Tuning a nanobody against BrxF

The starting design is a 123-residue nanobody (VHH) modelled against BrxF, the BREX-3 system P-loop-containing protein from Clostridia, or possibly one domain of it. All structures and binding outcomes here are computed predictions, not measurements.

Target: MKEKVMGATFKFSSMNKVEIEKLMKPLILCVRQDKITSYISEYNVLSVNGLLSKNLLRYEFDKRSIFITDEFNKIIDNINDPILIKDFEILFDPAFQLDVLKLFIMANRKKRVTVLWCGKYKNGRLIFAEPEYEDYKSYNISDYDISCIV

Starting nanobody: QVQLVESGGGLVQAGGSLRLSCTASGRTSSIKDMAWFRQAPGKERDRVSAILWSGSSTWYHDSVKGRFTISRDNAKNTVYLQMNSLKPEDTAVYYCAAPLSRRRKSDGGPYYWGQGTQVTVSS

Modelled complex:
């Protein structure tokens, strides 16, 4: 009847590569990059901060929120899948008012996307920044169609 | 916090040149990019040029392309606007402004503005 959003968390150490590849996508990796090198070696790396900053430069400060999603999608469109998204702290700027996980879910509908989380995982939540910062975010994993690997 | 201080304005004849400086102090590692704006009396504030804080990319409004050059000095936390072939319509107060890449809740807002420097171009 009603569709239920069911994100889940998995331990990297208890799964092999085949099991990981069968998980609901996108994958959100909260594992040190050196532990997953062989898994992600065939991915096309997208480092977001620099590219997106460059693309936003032509917009006035208060107009960037209007165009941020379009500019992000242009970056995704220019990279062949499978894509590893990393270095995306810029997306958490509160002026953009983005649900960053939803942005990644939508990108995954277009191309195979895996994300190297730039924050931390704790107690079923994906966390970015610290509470004293305006860009602080805490996402309940079970609210999103993602697989989080820890 | 970040403080921005402009300098280099003045009076110049049409066809002349000026170089504006904007020096940043404080939490300068938080700056994303820097932009120059200008505002003539009775007009809206217009964006003139911008540069990524890294210095790697620039932007110019069409009205100043080819005449103005924005640049950054690596060592000085300073952004310059070299203004050549000045016209009377370039007369304005010029402001630098910067958004922050990371803001603490104790920071005073999402953007920092300098107090401005007057540029007057006589015909």
């Amino acid at each position: 009847m009603k569709e239920k959003v069911m994100g889940a968390t998995f331990k990297f150490s208890s799964m092999n590569k085949v099991e990981i590849e069968k998980l609901m996508k996108p994958l959100i990796l909260c594992v040190r990059q050196d532990k997953i090198t062989s898994y992600i070696s065939e991915y096309n790396v997208l480092s977001v901060n620099g590219l997106l900053s460059k693309n936003l430069l032509r917009y006035e400060f208060d107009k960037r929120s209007i165009f941020i999603t379009d500019e992000f999608n242009k970056i995704i469109d220019n990279i062949n899948d499978p894509i590893l998204i990393k270095d995306f702290e810029i997306l958490f700027d509160p002026a953009f008012q983005l649900d960053v996980l939803k942005l990644f879910i939508m990108a995954n509908r277009k191309k195979r996307v895996t994300v190297l989380w730039c924050g931390k995982y704790k107690n079923g939540r994906l966390i970015f920044a610290e509470p004293e910062y305006e860009d602080y975010k805490s996402y309940n994993i079970s609210d999103y169609d993602i697989s989080c690997i820890v | 916090q970040v403080q921005l201080v402009e300098s280099g304005g003045g009076l110049v004849q049409a066809g002349g040149s000026l170089r504006l400086s904007c020096t940043a102090s404080g939490r300068t590692s938080s700056i994303k990019d820097m932009a120059w704006f200008r505002q003539a009396p009775g007009k809206e504030r217009d964006r003139v040029s911008a540069i990524l804080w890294s210095g790697s990319s620039t932007w110019y409004h069409d009205s100043v392309k080819g005449r103005f050059t924005i640049s950054r000095d690596n060592a000085k936390n300073t952004v310059y606007l070299q203004m050549n072939s000045l016209k009377p319509e370039d007369t304005a107060v010029y402001y630098c402004a910067a958004p922050l890449s990371r803001r603490r809740k104790s920071d005073g807002g999402p953007y920092y503005w300098g107090q401005g420097t007057q540029v007057t171009v006589s015909s």

Numbering is sequential along each chain rather than by an antibody scheme. The nanobody covers two patches. On the target's helical patch, its D33, A50, L52 and W59 surround L57, while its A35, F37, P99 and Y111 meet F61. On the other, CDR3 residues R102 to K105 follow the target's acidic loop from P131 to D135. Nanobody K32 and R103 also form salt bridges with target D93.

Each variant is compared with the reference, the best design so far. Mutations are always in the nanobody.

What does D33E do in CDR1, where the aspartate rests on target L57 and forms a salt bridge with R64?

Prediction: It is advantageous, and becomes the reference. E33 keeps both contacts, although nanobody K32 loses its bridge to target D93. The extra methylene may let the carboxylate reach R64 more comfortably.

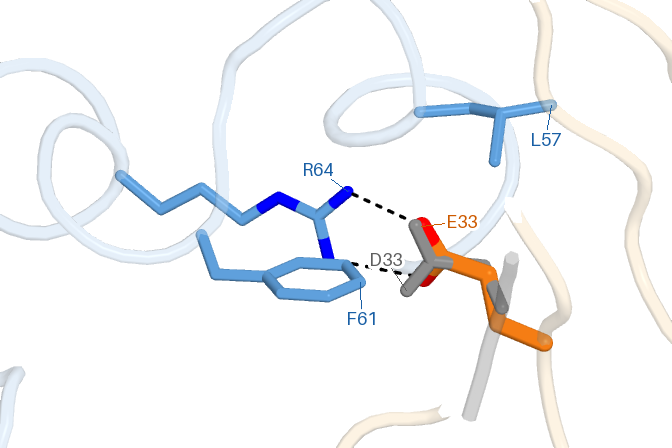
D33E beside target L57, F61 and R64, with the old side chain gray, the new one orange and target residues blue. Throughout, dashed lines are the polar contacts of just the one model drawn; the text counts only contacts that most of the models share.

What about R102W with R104W in CDR3? Both arginines touch target Y133. R102 also pairs with E130 and D135, while R104 pairs with E132 and hydrogen-bonds to Y133.

Prediction: Together they impair binding. W102 lies against target I90 and D93, and W104 still meets Y133, but the salt bridges vanish and nanobody R103 loses hold of target E134. Aromatic bulk seems a poor substitute for positive charge here, though the two mutations cannot be judged separately.

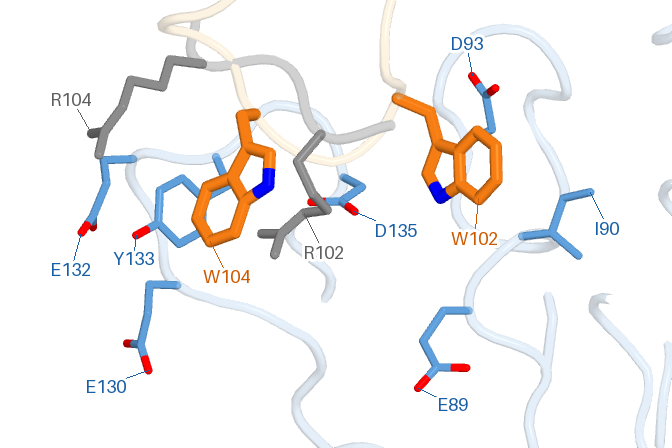
R102W and R104W with target E89, I90, D93, E130, E132, Y133 and D135.

How does E33Q fare alongside S56N? E33 contacts target L57 and R64, while S56 in CDR2 has no lasting partner.

Prediction: The pair is damaging. Q33 offers R64 only a hydrogen bond and leaves L57, and N56 finds no partner. The lost charge is the likelier cause, but S56N may contribute.

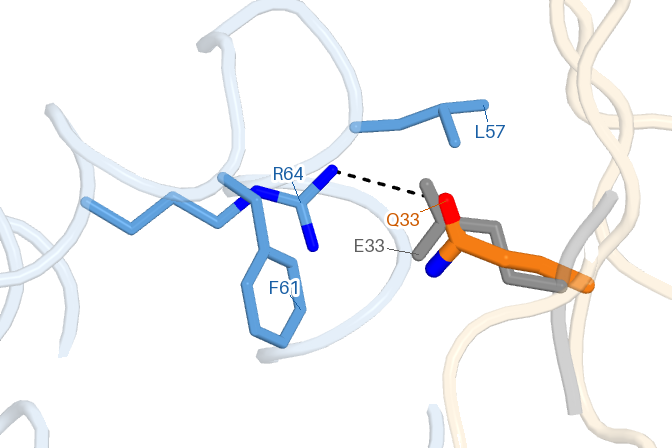
E33Q near target L57, F61 and R64.

What follows from T58I, at a CDR2 threonine that only grazes target L57?

Prediction: Binding is severely impaired, and the model cannot place the nanobody reliably. So light a contact does not explain this. The threonine may help shape the strand carrying nanobody W59.

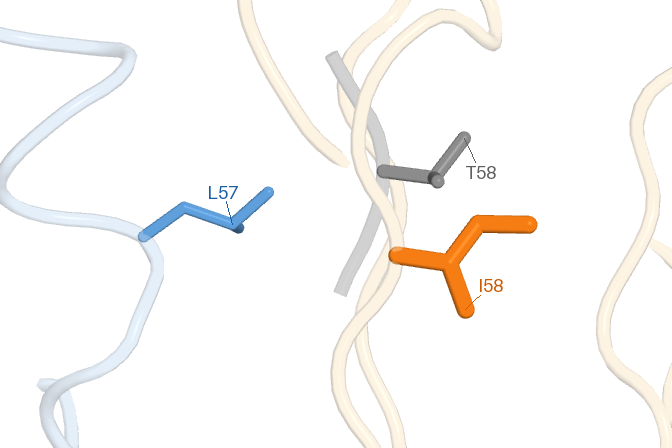
T58I next to target L57.

What is the effect of K105D in CDR3? The lysine lies against target Y133 and E134 and hydrogen-bonds to the backbone of P131, while its own backbone bonds to that of E132.

Prediction: It is very damaging, leaving no dependable binding pose. Aspartate is short and brings negative charge to a loop rich in glutamates, so repulsion and lost packing probably combine.

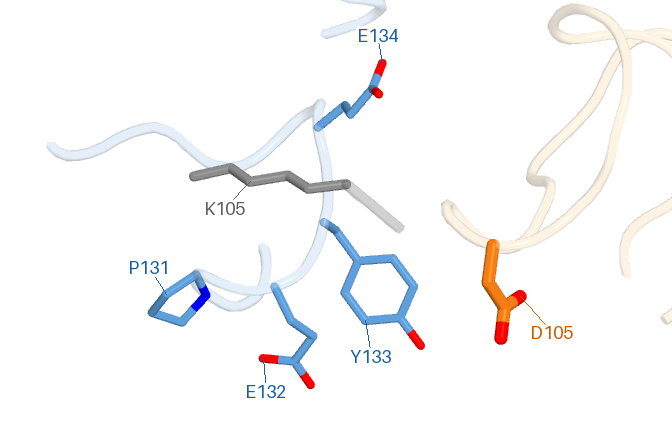
K105D laid onto the reference's pose, with target P131, E132, Y133 and E134.

And L52G, at the CDR2 leucine nestled against target S53, K54 and L57?

Prediction: This sharply impairs binding. G52 retains only a glancing contact with L57. Removing the side chain probably leaves a gap against the helix and may loosen CDR2.

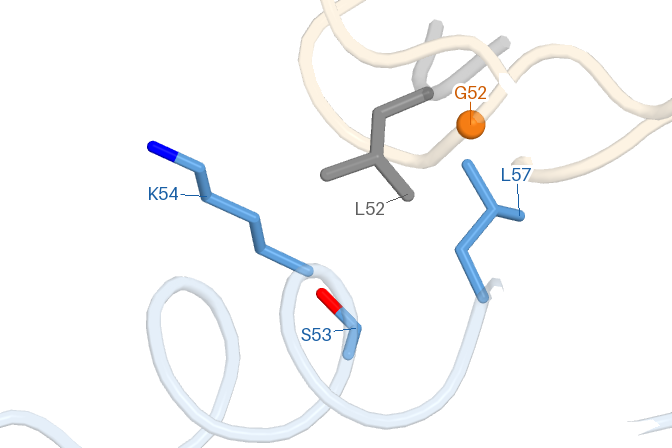
L52G facing target S53, K54 and L57.

How does S56Y behave, given that this CDR2 serine makes no consistent target contact?

Prediction: It is tolerated, with no real change, and the reference stays. Y56 gains no stable partner either, suggesting that there is spare room here.

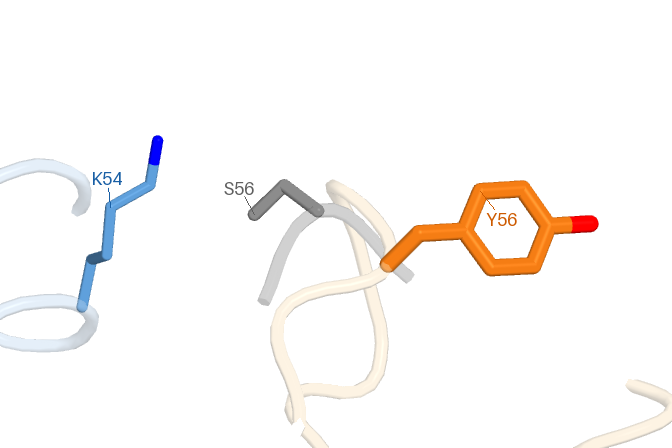
S56Y near target K54.

What comes of I51L, where the CDR2 isoleucine just brushes target L57?

Prediction: The swap is neutral and is not kept. Leucine brushes L57 in the same way, and its similar size and hydrophobicity presumably preserve the local packing.

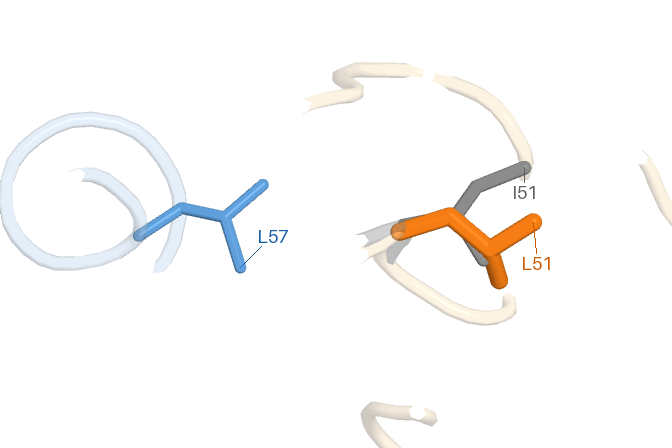
I51L beside target L57.

What happens with Y111M, at the CDR3 tyrosine that leans on target F61?

Prediction: Binding improves, and this variant, carrying E33 and M111, becomes the reference. Methionine still meets F61, though nanobody R104 loses its bridge to target E132. A flexible nonpolar chain may fit the ring better, but no added contact accounts for the gain.

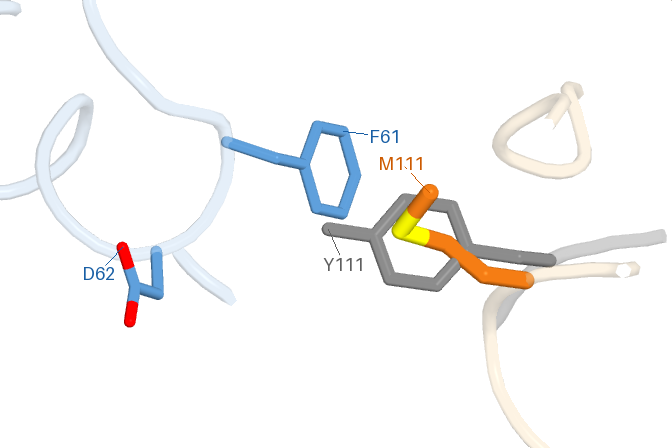
Y111M with target F61 and D62.

What does K32L do in CDR1, where the lysine now has no persistent target partner?

Prediction: It is damaging. L32 has no partner either, and nanobody R104 regains its bridge to target E132, so the contacts do not explain the decline.

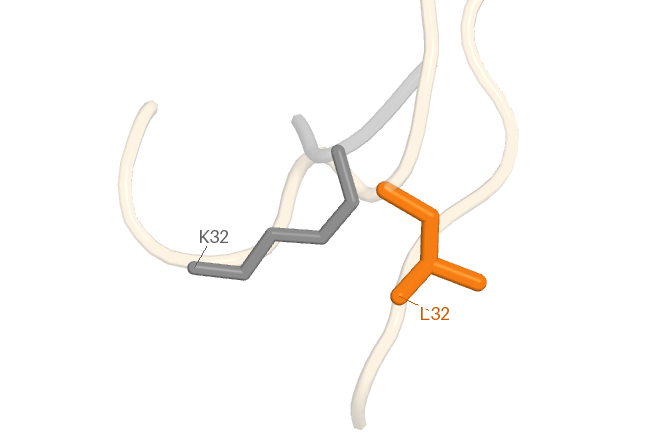
K32L, with no target residue close enough to draw.

How about E33I, replacing the glutamate that sits on target L57 and pairs with R64?

Prediction: The damage is severe, and no trustworthy pose emerges. Isoleucine might suit L57 but cannot pair with arginine. Considered with the aspartate and glutamine designs, this suggests that position 33 needs a negative charge.

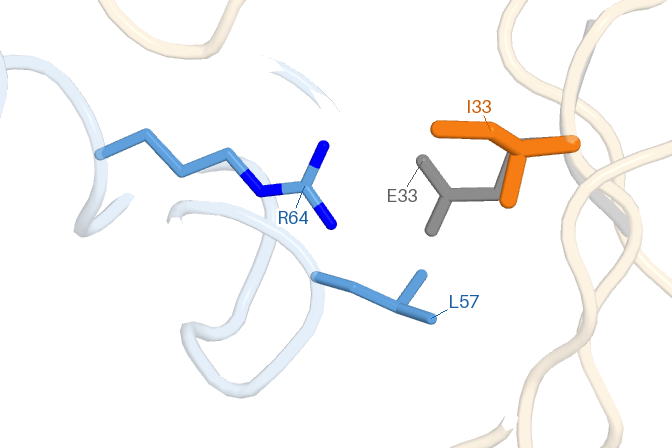
E33I laid onto the reference's pose, with target L57 and R64.

What does S54I change, at a CDR2 serine with no regular target contact?

Prediction: It is tolerated without benefit, so the serine stays. I54 also stays clear of the target, which probably explains the indifference.

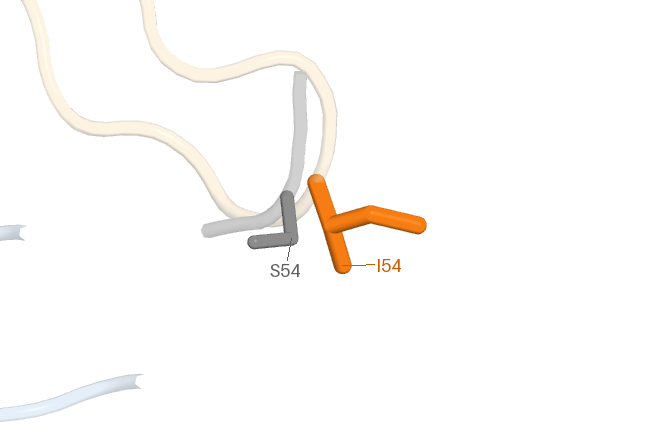
S54I, with no target residue in drawing range.

What if K32L is combined with P99L? K32 lacks a steady partner, while P99 in CDR3 rests against target F61.

Prediction: The combination improves binding, and both mutations join the reference. L99 packs against F61, nanobody P110 now does too, and L32 grazes target S53. Nanobody R102 loses its packing on target D135. Since K32L alone is predicted to hurt, the gain probably depends on L99, which may let CDR3 settle around the ring. P99L is not tested alone, so the two could be cooperating.

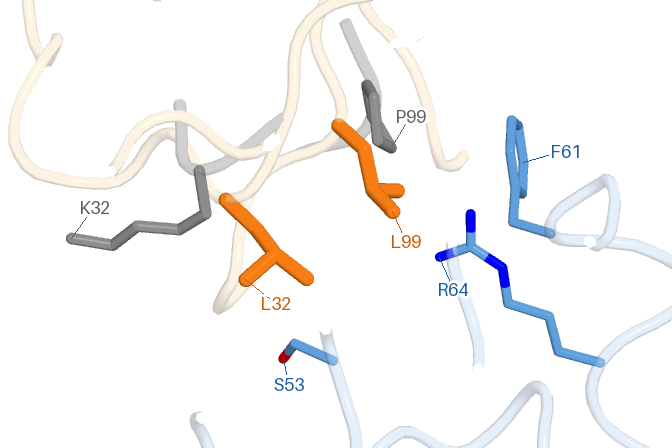
P99L and K32L with target S53, F61 and R64.

How do S101L and M111L perform together in CDR3? In the current reference, neither old residue keeps a steady target contact.

Prediction: They impair binding. L101 reaches target E89 and I90, and nanobody L32 also meets I90, while L111 has no partner. Nanobody R47 gains hydrogen bonds to the backbone of target R58 and Y59, but nanobody R103 stops packing on target E134. The new contacts may pull CDR3 out of position, though neither mutation can be singled out.

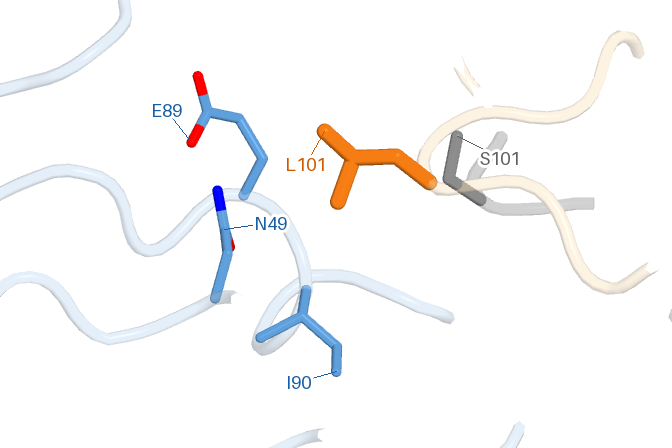
S101L near target N49, E89 and I90.

What does S54I do in this newer reference, where the serine still has no lasting contact?

Prediction: Binding is essentially unchanged, and the mutation is not adopted. I54 again finds no partner, consistent with a position outside the interface.

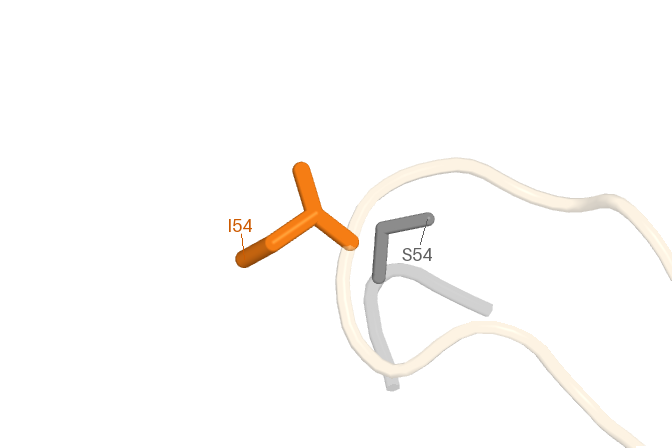
S54I, without any target residue near enough to show.

The best design overall carries K32L, D33E, P99L and Y111M. It has a confidently modelled interface and is predicted to bind far better than the starting nanobody.

Final nanobody: QVQLVESGGGLVQAGGSLRLSCTASGRTSSILEMAWFRQAPGKERDRVSAILWSGSSTWYHDSVKGRFTISRDNAKNTVYLQMNSLKPEDTAVYYCAALLSRRRKSDGGPMYWGQGTQVTVSS

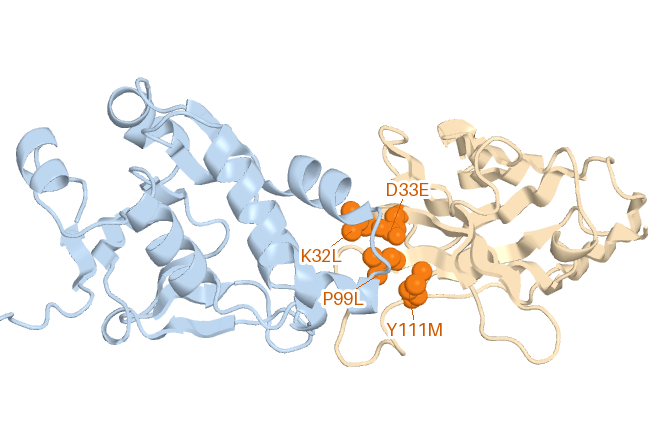
The final complex, with the target pale blue, the nanobody pale orange and side chains that differ from the start as orange spheres.

What does this target want from a binder? At the helical patch, the predictions favor an acidic residue at nanobody position 33, preferably glutamate, to pair with target R64 and rest on L57. They also favor hydrophobic bulk at 52, where leucine joins nanobody A50 and W59 around target L57. Framework R47 adds a hydrogen bond to the backbone of that target leucine.

Target F61 appears to suit nonpolar neighbors, here nanobody L99 and P110, with L99 tested only alongside L32. Methionine is favored over tyrosine at 111, although it has no steady contact in the final design.

At the acidic loop, the predictions favor keeping CDR3 basic. Nanobody R102 pairs with target D135, R103 pairs with D93 and E134, R104 hydrogen-bonds to Y133, and K105 runs along P131 to E134.

Nanobody positions 54 and 56 accept the larger side chains tried singly, and 51 accepts leucine, all without predicted gain. The predictions argue against losing the charge at 33, glycine at 52, isoleucine at 58, aspartate at 105 and tryptophans at both 102 and 104. They also discourage chasing contacts toward target I90, since both variants that reach it loosen the hold of nanobody R103 on target E134 and are predicted to bind less well.